A nanobody against a bacterial carbonic anhydrase

The surface covered by this nanobody lay where two helical stretches of a bacterial carbonic anhydrase ran into loops. One stretch presented an aspartate and two arginines around a valine, with an isoleucine and a threonine just beyond. The other presented serine, leucine, asparagine, proline and histidine in succession.

Target sequence: MSHICDAIVVCCIDFRFQKFIRDWTDKNLAGKTFDLVGYAGSTKDLDTILKQIDISVRLHRITRVVLIHHEECGAYGSESTPDRHRNDLFKAKSSILSLNPHLTVDLYYLTLSGEFISVSNP

Starting nanobody: QVQLVESGGGLVQAGGSLRLSCAASGFTSSIFLMAWFRRAPGKEREFVAAIKWSEGTTFYTDSVKGRFTISRDHAKNTVSLQMNSLRPEDTAVYYCATRLEDSNKLYWGQGTRVTVSA

The two are predicted to dock like this:
């Protein structure tokens, strides 16, 4: 019927984290609808991710973006450090808001133990 | 080419009010969003308010909620910002911005200065 939803969730394809992410969305997006993007490295391929987000903004009229990077990401290899993930998340947030200032953009670093660490501006 | 012309800035005492206007012209596709940003001395430009053009849905940064009201006039392609209960912290250059339905960028006005004296 309507192609309108509340949010988009962007995460990596990594099989170890999908239950954690499902549990998180069941709790934090309860009663909400959302688009889901699983892509190796999450926002690491920023141009590709930005195109997906823009589809959700234009066609589904979302107001919230949730970006999830995770510990020991294979797409990052040896560069999968907390600092590298934090910097990439900030870069993605800045790029999203530069075109869509009305959006809320939430950033998370997901640990191997299943903890969602909120990444806030420095 | 897209043009945004702001007006209504000026000097006002704390507690006072101002109304900013921004007229849009020269666009070839529909307006998706109109927004106001501001840049205070020594700070980076920050989001203030936005309105989705078709639906009329409004968005505000926390520091202005309850004091500022964004509105639109479809006939004139104008967005307005009514600023009430102004504080010295609201002193900034205010910029109008728009996103068109089929565009990958924001278009920006030149800005209008608002000074709120104690």
């Amino acid at each position: 019927m309507s192609h309108i939803c509340d949010a988009i969730v962007v995460c990596c394809i990594d099989f170890r984290f999908q239950k954690f992410i499902r549990d998180w969305t069941d709790k934090n997006l309860a009663g909400k609808t959302f688009d889901l993007v699983g892509y190796a490295g999450s926002t690491k391929d920023l141009d590709t991710i930005l195109k997906q987000i823009d589809i959700s903004v234009r066609l589904h009229r979302i107001t919230r973006v949730v970006l999830i990077h995770h510990e020991e990401c294979g797409a990052y290899g040896s560069e999968s450090t907390p600092d590298r993930h934090r910097n990439d998340l900030f870069k993605a947030k800045s790029s999203i808001l530069s075109l869509n200032p009305h959006l809320t953009v939430d950033l998370y670093y997901l640990t191997l133990s299943g903890e969602f660490i909120s990444v806030s501006n420095p | 080419q897209v043009q945004l012309v702001e007006s209504g800035g000026g000097l006002v005492q704390a507690g006072g009010s101002l109304r900013l206007s921004c007229a849009a012209s020269g666009f070839t596709s529909s307006i998706f969003l109109m927004a106001w940003f501001r840049r205070a001395p020594g700070k980076e430009r920050e989001f203030v308010a936005a309105i989705k053009w078709s639906e009329g849905t409004t968005f505000y940064t926390d520091s202005v909620k309850g004091r500022f009201t964004i509105s639109r006039d479809h006939a004139k392609n104008t967005v307005s910002l009514q600023m009430n209960s102004l504080r010295p912290e609201d002193t900034a250059v205010y910029y109008c911005a728009t996103r068109l339905e089929d565009s990958n960028k924001l278009y920006w006005g030149q800005g209008t200065r608002v000074t709120v004296s104690a």

The structures and binding outcomes described here were all predicted by computer, and none was measured. Residues are numbered sequentially along each chain, without an antibody numbering scheme.

In the starting model, Phe32 of the binder's CDR1 rested against target Val57 and Arg61, and Phe59 of CDR2 covered target Thr63 and His102. Binder Leu33, Phe37, Phe47 and Leu106 gathered around target Pro101. From CDR3, Arg99 formed a salt bridge with target Asp54, and Glu101 formed another with target Arg61. Each design was made from the best one so far, called the template, and compared with it.

Design 1. Isoleucine in place of binder Phe32, together with valine in place of Leu106, was predicted to diminish binding sharply. The phenylalanine had lain against target Val57 and Arg61, and the leucine against target Leu99 and Pro101. Both replacements were hydrophobic but smaller and branched near the backbone, so they may have fallen short of these surfaces. The variant could not be placed reliably on the target, and neither mutation could be blamed alone.

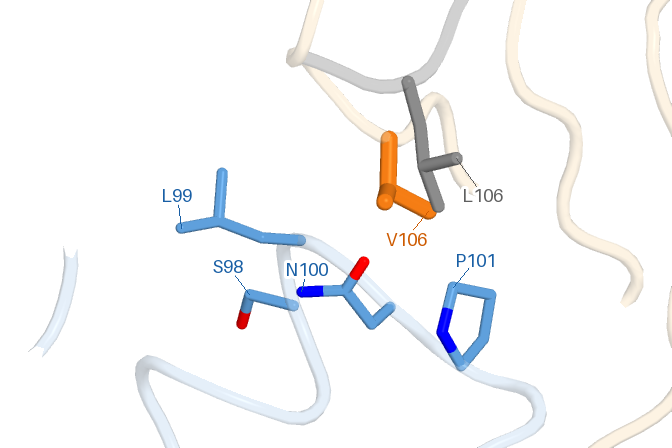
Valine (orange) in place of binder Leu106 (gray), with target Ser98, Leu99, Asn100 and Pro101 in blue. Only one of the repeated predictions is pictured each time, with dashes for its possible hydrogen bonds; a bond that most other predictions lack is treated as absent in the text.

Design 2. Alanine in place of Ser103, in the binder's CDR3, was predicted to boost binding greatly. Serine and alanine alike only grazed target Leu99, so the contacts did not explain the gain. Removing the hydroxyl may have favored a suitable loop conformation. This design became the template, and Ala103 was carried forward.

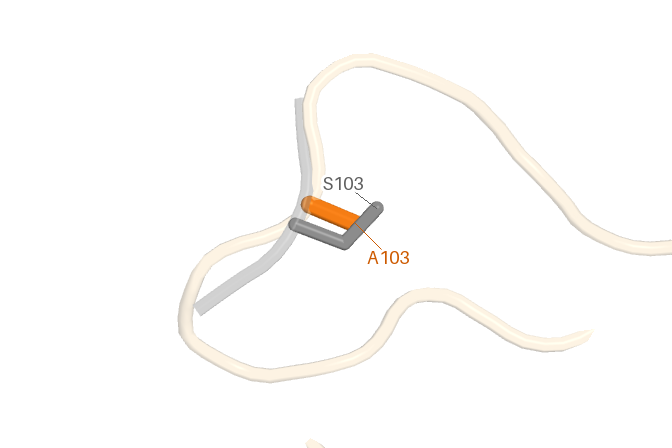
Alanine in place of binder Ser103, with no target residue near enough to be drawn.

Design 3. With arginine in place of Lys52 in CDR2 and histidine in place of Lys105 in CDR3, the prediction was a boost in binding. The first lysine had donated a hydrogen bond to the backbone of target Arg61, whereas the new arginine lay against that residue. This brought two positive charges close, an arrangement that arginines can tolerate because their flat guanidinium groups spread the charge. Binder position 105 remained at the fringe of target Leu99, while the backbone of binder Glu101 gained a hydrogen bond to target Arg58. The credit could not be divided between the mutations, and both passed into the new template alongside Ala103.

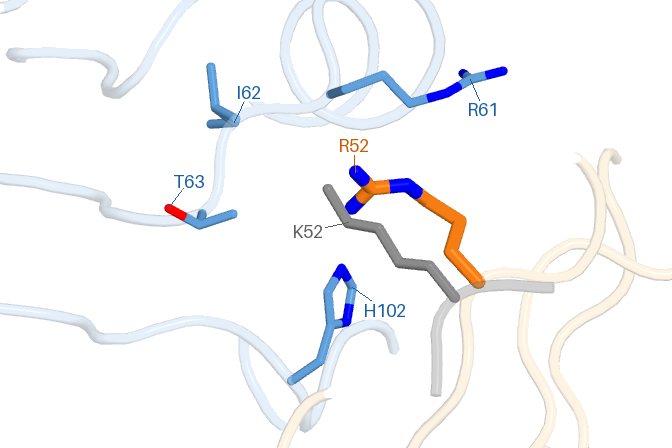
Arginine in place of binder Lys52, with target Arg61, Ile62, Thr63 and His102.

Design 4. Isoleucine in place of binder Phe32 and leucine in place of Arg52 were predicted to diminish binding severely. The ring, which in this template rested on target Val57 and Arg58, gave way to a side chain with no lasting contact. The new leucine met target His102 instead of Arg61, against which binder Glu55 now settled. Target Arg58 also lost its packing with binder Arg99 and its hydrogen bond to the backbone of binder Glu101, suggesting that the pair of mutations loosened the hold on this helix.

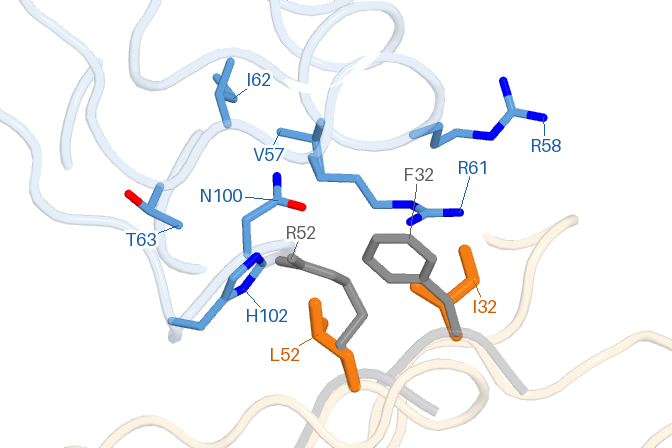
Leucine in place of binder Arg52 and isoleucine in place of Phe32, with target residues including Val57, Arg58, Arg61 and His102.

Design 5. Glutamine in place of Leu33, in CDR1, greatly diminished predicted binding. The leucine had fitted against the rings of target Pro101 and His102, and without it no dependable model of the complex emerged. A polar amide was probably a poor substitute, since burying it costs hydrogen bonds to water that a proline ring cannot repay.

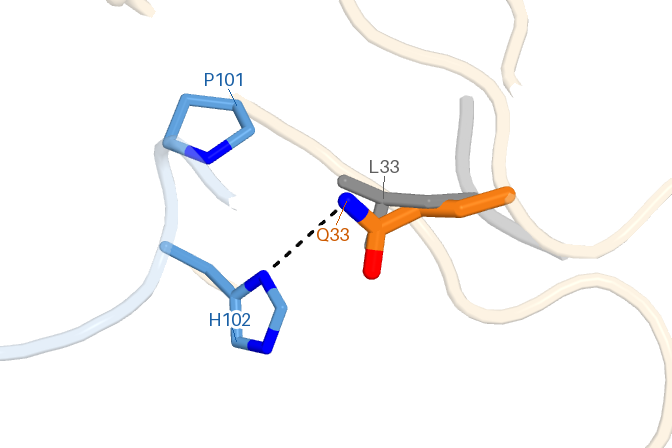
Glutamine in place of binder Leu33, with target Pro101 and His102.

Design 6. Tryptophan in place of Glu55 in CDR2, combined with threonine in place of Arg99 in CDR3, was predicted to diminish binding steeply. The glutamate had only brushed target Arg61. The arginine had engaged four target residues, pairing with Asp54, hydrogen bonding to Asn100 and lying along Leu99 and the like-charged Arg58. A short, neutral threonine could hardly have done all this, but the variant's position was uncertain and the bulky tryptophan may also have contributed.

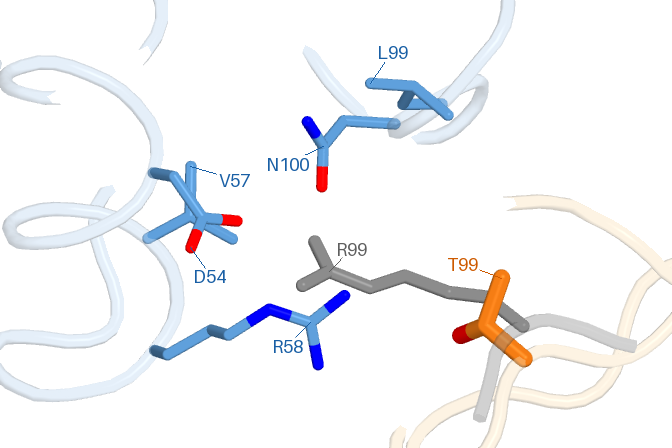
Threonine in place of binder Arg99, with target Asp54, Val57, Arg58, Leu99 and Asn100.

Design 7. Glutamine in place of binder Phe32 and methionine in place of Phe59 left predicted binding much diminished. One aromatic ring had covered target Val57 and Arg58, and the other target Thr63 and His102. Flexible chains presumably replaced these broad, rigid faces poorly, although no trustworthy arrangement of the complex was found and the two effects were not separated.

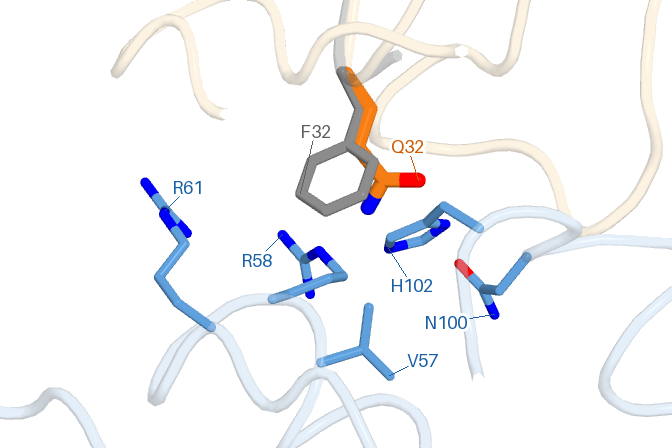
Glutamine in place of binder Phe32, laid onto the template's pose, with target Val57, Arg58, Arg61, Asn100 and His102.

Design 8. Tyrosine in place of binder Phe59 was predicted to diminish binding strongly. The ring still covered target Thr63 and His102, but contacts changed elsewhere. Binder Arg52 gained hydrogen bonds to the backbone of target Val57 and Arg58, and binder Glu55 came against target Arg61. Meanwhile binder Leu33 parted from target Pro101 and His102, and binder Arg99 stopped packing against target Arg58. One added hydroxyl apparently shifted the interface, and the new hydrogen bonds seemed not to repay the lost packing.

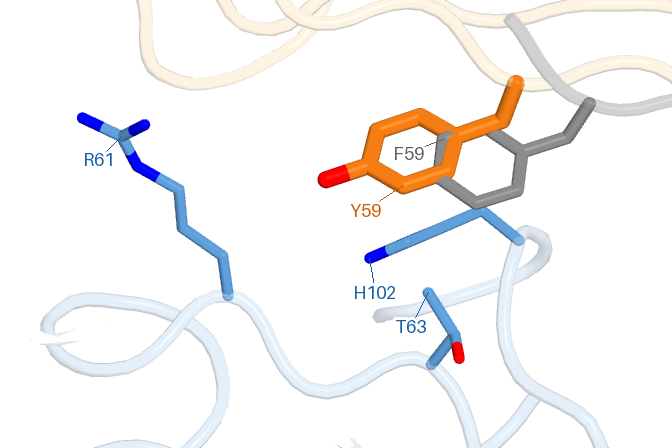
Tyrosine in place of binder Phe59, with target Arg61, Thr63 and His102.

Design 9. Histidine in place of Leu106, in CDR3, was predicted to diminish binding by a wide margin. Leucine had spanned target Leu99 and Pro101, whereas histidine kept only Leu99. Binder Glu101 also lost both its salt bridge and its backbone hydrogen bond to target Arg58. The flat, polar ring probably matched this nonpolar patch less well and disturbed the rest of the loop.

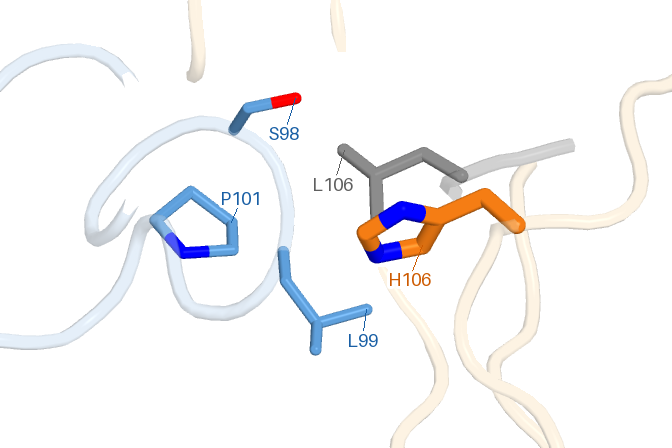
Histidine in place of binder Leu106, with target Ser98, Leu99 and Pro101.

Design 10. With threonine in place of binder Phe59 and serine in place of Leu106, predicted binding diminished drastically. The original residues had covered target Thr63 and His102, and target Leu99 and Pro101, respectively. Small hydroxyl-bearing side chains likely left both patches poorly covered, though the model gave no reliable placement from which to judge either mutation.

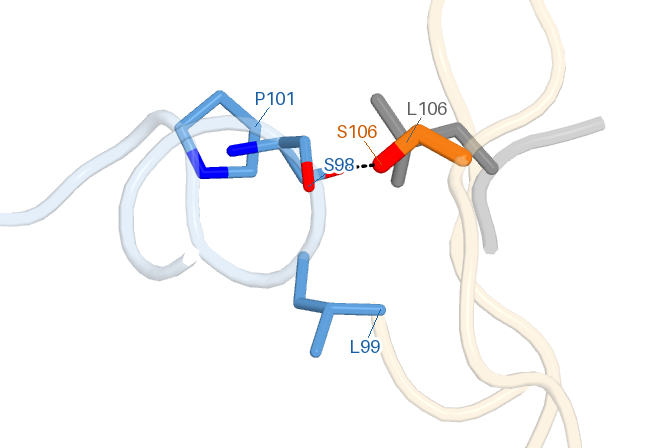
Serine in place of binder Leu106, with target Ser98, Leu99 and Pro101.

Design 11. Asparagine in place of binder Arg99 was predicted to diminish binding. The salt bridge to target Asp54, the hydrogen bond to target Asn100 and the arginine's packing all disappeared. Asparagine instead formed hydrogen bonds to target Arg58 and the backbone of target Leu99. Target Arg58 also gained a bond to the backbone of binder Leu100 but lost both links to binder Glu101. The new polar contacts appeared to compensate only in part.

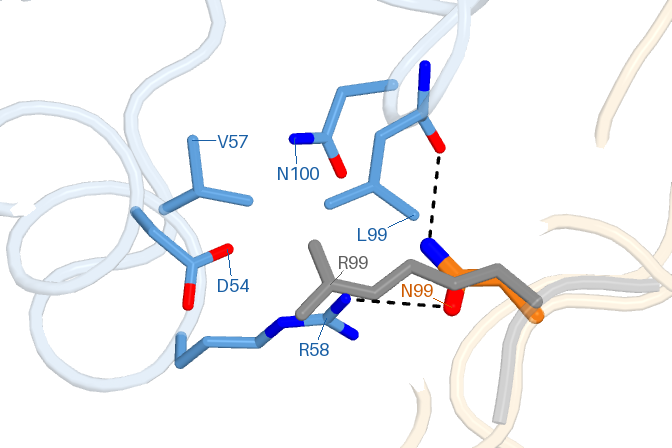
Asparagine in place of binder Arg99, with target Asp54, Val57, Arg58, Leu99 and Asn100.

Design 12. Isoleucine in place of binder Phe32 and valine in place of Leu106, now made in the template from design 3, were predicted to diminish binding sharply. The original side chains had met target Val57 and Arg58, and target Leu99 and Pro101, respectively. As in design 1, no convincing complex was obtained, so the intervening mutations had evidently not made this smaller pair acceptable.

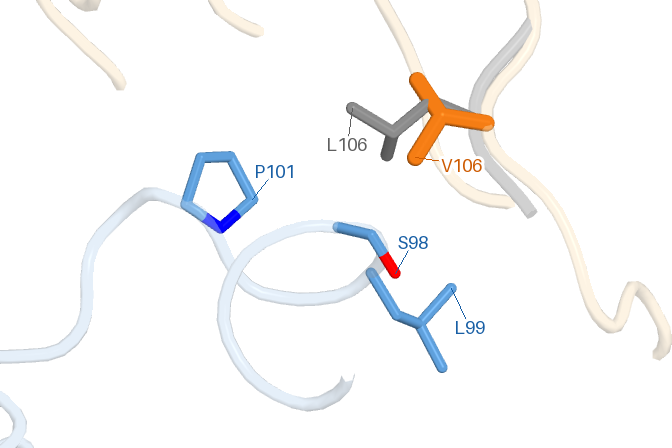
Valine in place of binder Leu106, laid onto the template's pose, with target Ser98, Leu99 and Pro101.

Design 13. Serine in place of Phe59 in CDR2 and isoleucine in place of Asn104 in CDR3 heavily diminished predicted binding. Where the ring had covered target Thr63 and His102, serine scarcely reached His102. Binder position 104 made only glancing contact with target Leu99 before and after, and binder Glu101 lost both links to target Arg58. The missing ring was a plausible cause, but an effect of isoleucine on the loop could not be excluded.

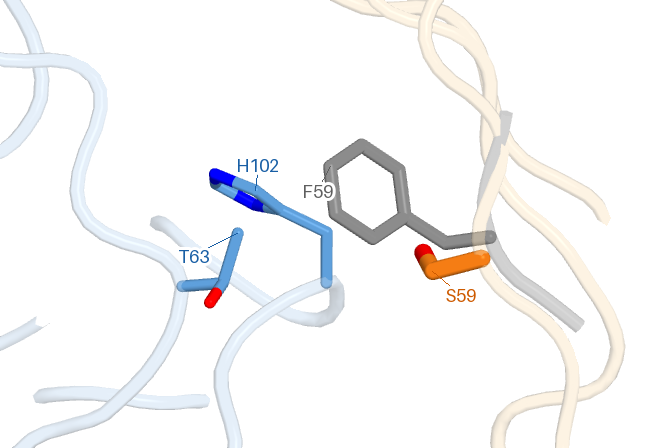
Serine in place of binder Phe59, with target Thr63 and His102.

Design 14. Tryptophan in place of binder Phe59 was predicted to diminish binding, though less than tyrosine had. All three aromatic side chains lay against target Thr63 and His102, so neither those contacts nor size alone explained their order. Phenylalanine perhaps fitted most closely, with a wider ring easier to accommodate than a hydroxyl at the tip.

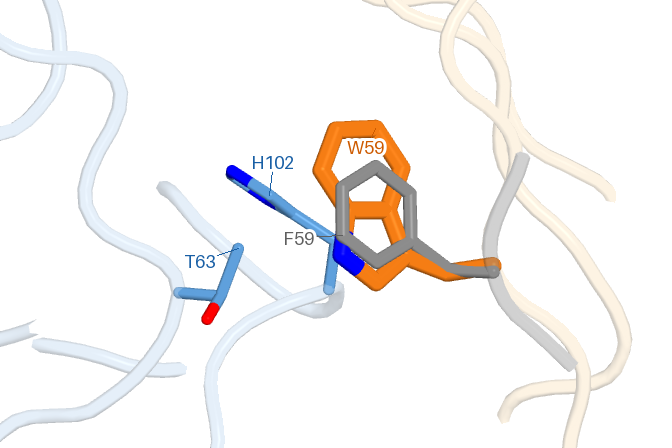
Tryptophan in place of binder Phe59, with target Thr63 and His102.

Design 15. Histidine in place of binder Arg99 was predicted to diminish binding greatly. It stayed against target Leu99 and formed hydrogen bonds to that residue's backbone and to target Arg58, but the links to target Asp54 and Asn100 were gone. Binder Phe32 also lost contact with target Arg58, which may help explain why histidine fared worse than asparagine.

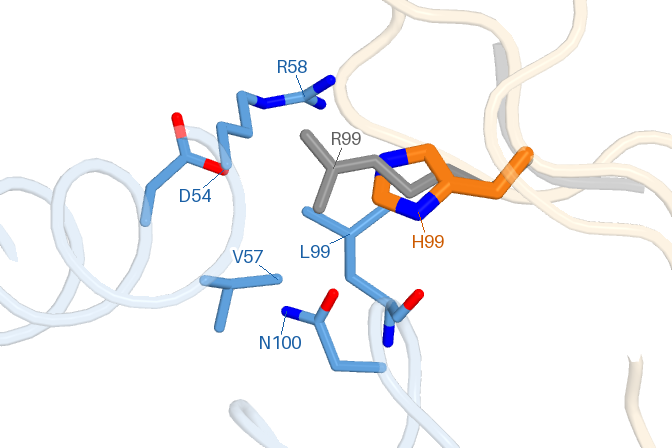
Histidine in place of binder Arg99, with target Asp54, Val57, Arg58, Leu99 and Asn100.

Design 16. Lysine in place of binder Arg99 diminished predicted binding. It preserved the salt bridge to target Asp54, the hydrogen bond to target Asn100 and the contact with target Leu99. Its charge remained near target Arg58, but it no longer packed against that residue. Positive charge thus seemed to be only part of the requirement, with arginine's broad guanidinium group probably adding useful contact.

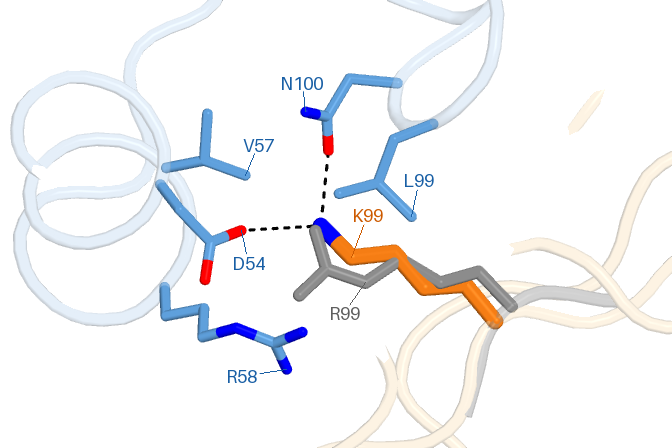
Lysine in place of binder Arg99, with target Asp54, Val57, Arg58, Leu99 and Asn100.

The best design overall was design 3, carrying arginine in place of Lys52, alanine in place of Ser103 and histidine in place of Lys105. Together these mutations were predicted to boost binding greatly over the starting nanobody, and the interface was modelled with confidence.

Final nanobody: QVQLVESGGGLVQAGGSLRLSCAASGFTSSIFLMAWFRRAPGKEREFVAAIRWSEGTTFYTDSVKGRFTISRDHAKNTVSLQMNSLRPEDTAVYYCATRLEDANHLYWGQGTRVTVSA

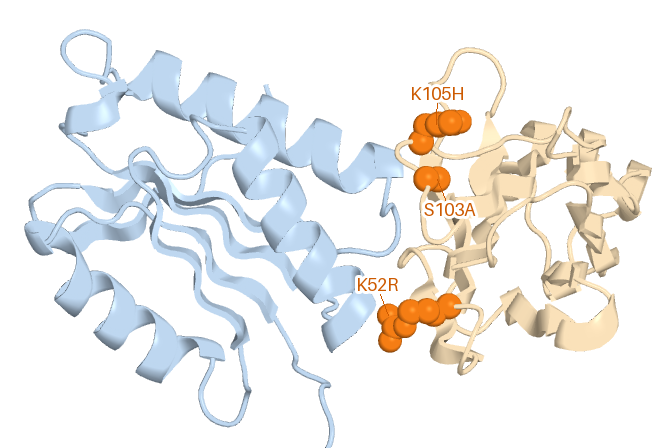
The whole final complex, with the target pale blue, the binder pale orange and the side chains that differ from the start as orange spheres.

Against this target, the predictions favored nonpolar cover around a charged center. Binder Leu33 and Leu106 suited the patch around target Pro101, and a polar replacement of either was very costly. Framework Phe37 and Phe47 shared that patch but were never varied. Binder position 59 did best with phenylalanine over target Thr63 and His102, even against other aromatics. Phenylalanine also appeared preferable at binder position 32, beside target Val57 and Arg58, although it was only ever changed along with another residue.

At the center, the predictions favored arginine at binder position 99, which reached target Asp54 and Asn100 while packing against target Arg58 and Leu99. In the best model, binder Glu101 paired with target Arg58, and binder Arg52 and Ser54 engaged target Arg61. The gains came from alanine at binder position 103 and from arginine at 52 together with histidine at 105. The predictions therefore favored exploring the margins of the interface, and avoiding smaller or more polar residues at its hydrophobic contacts or substitutes for the central arginine.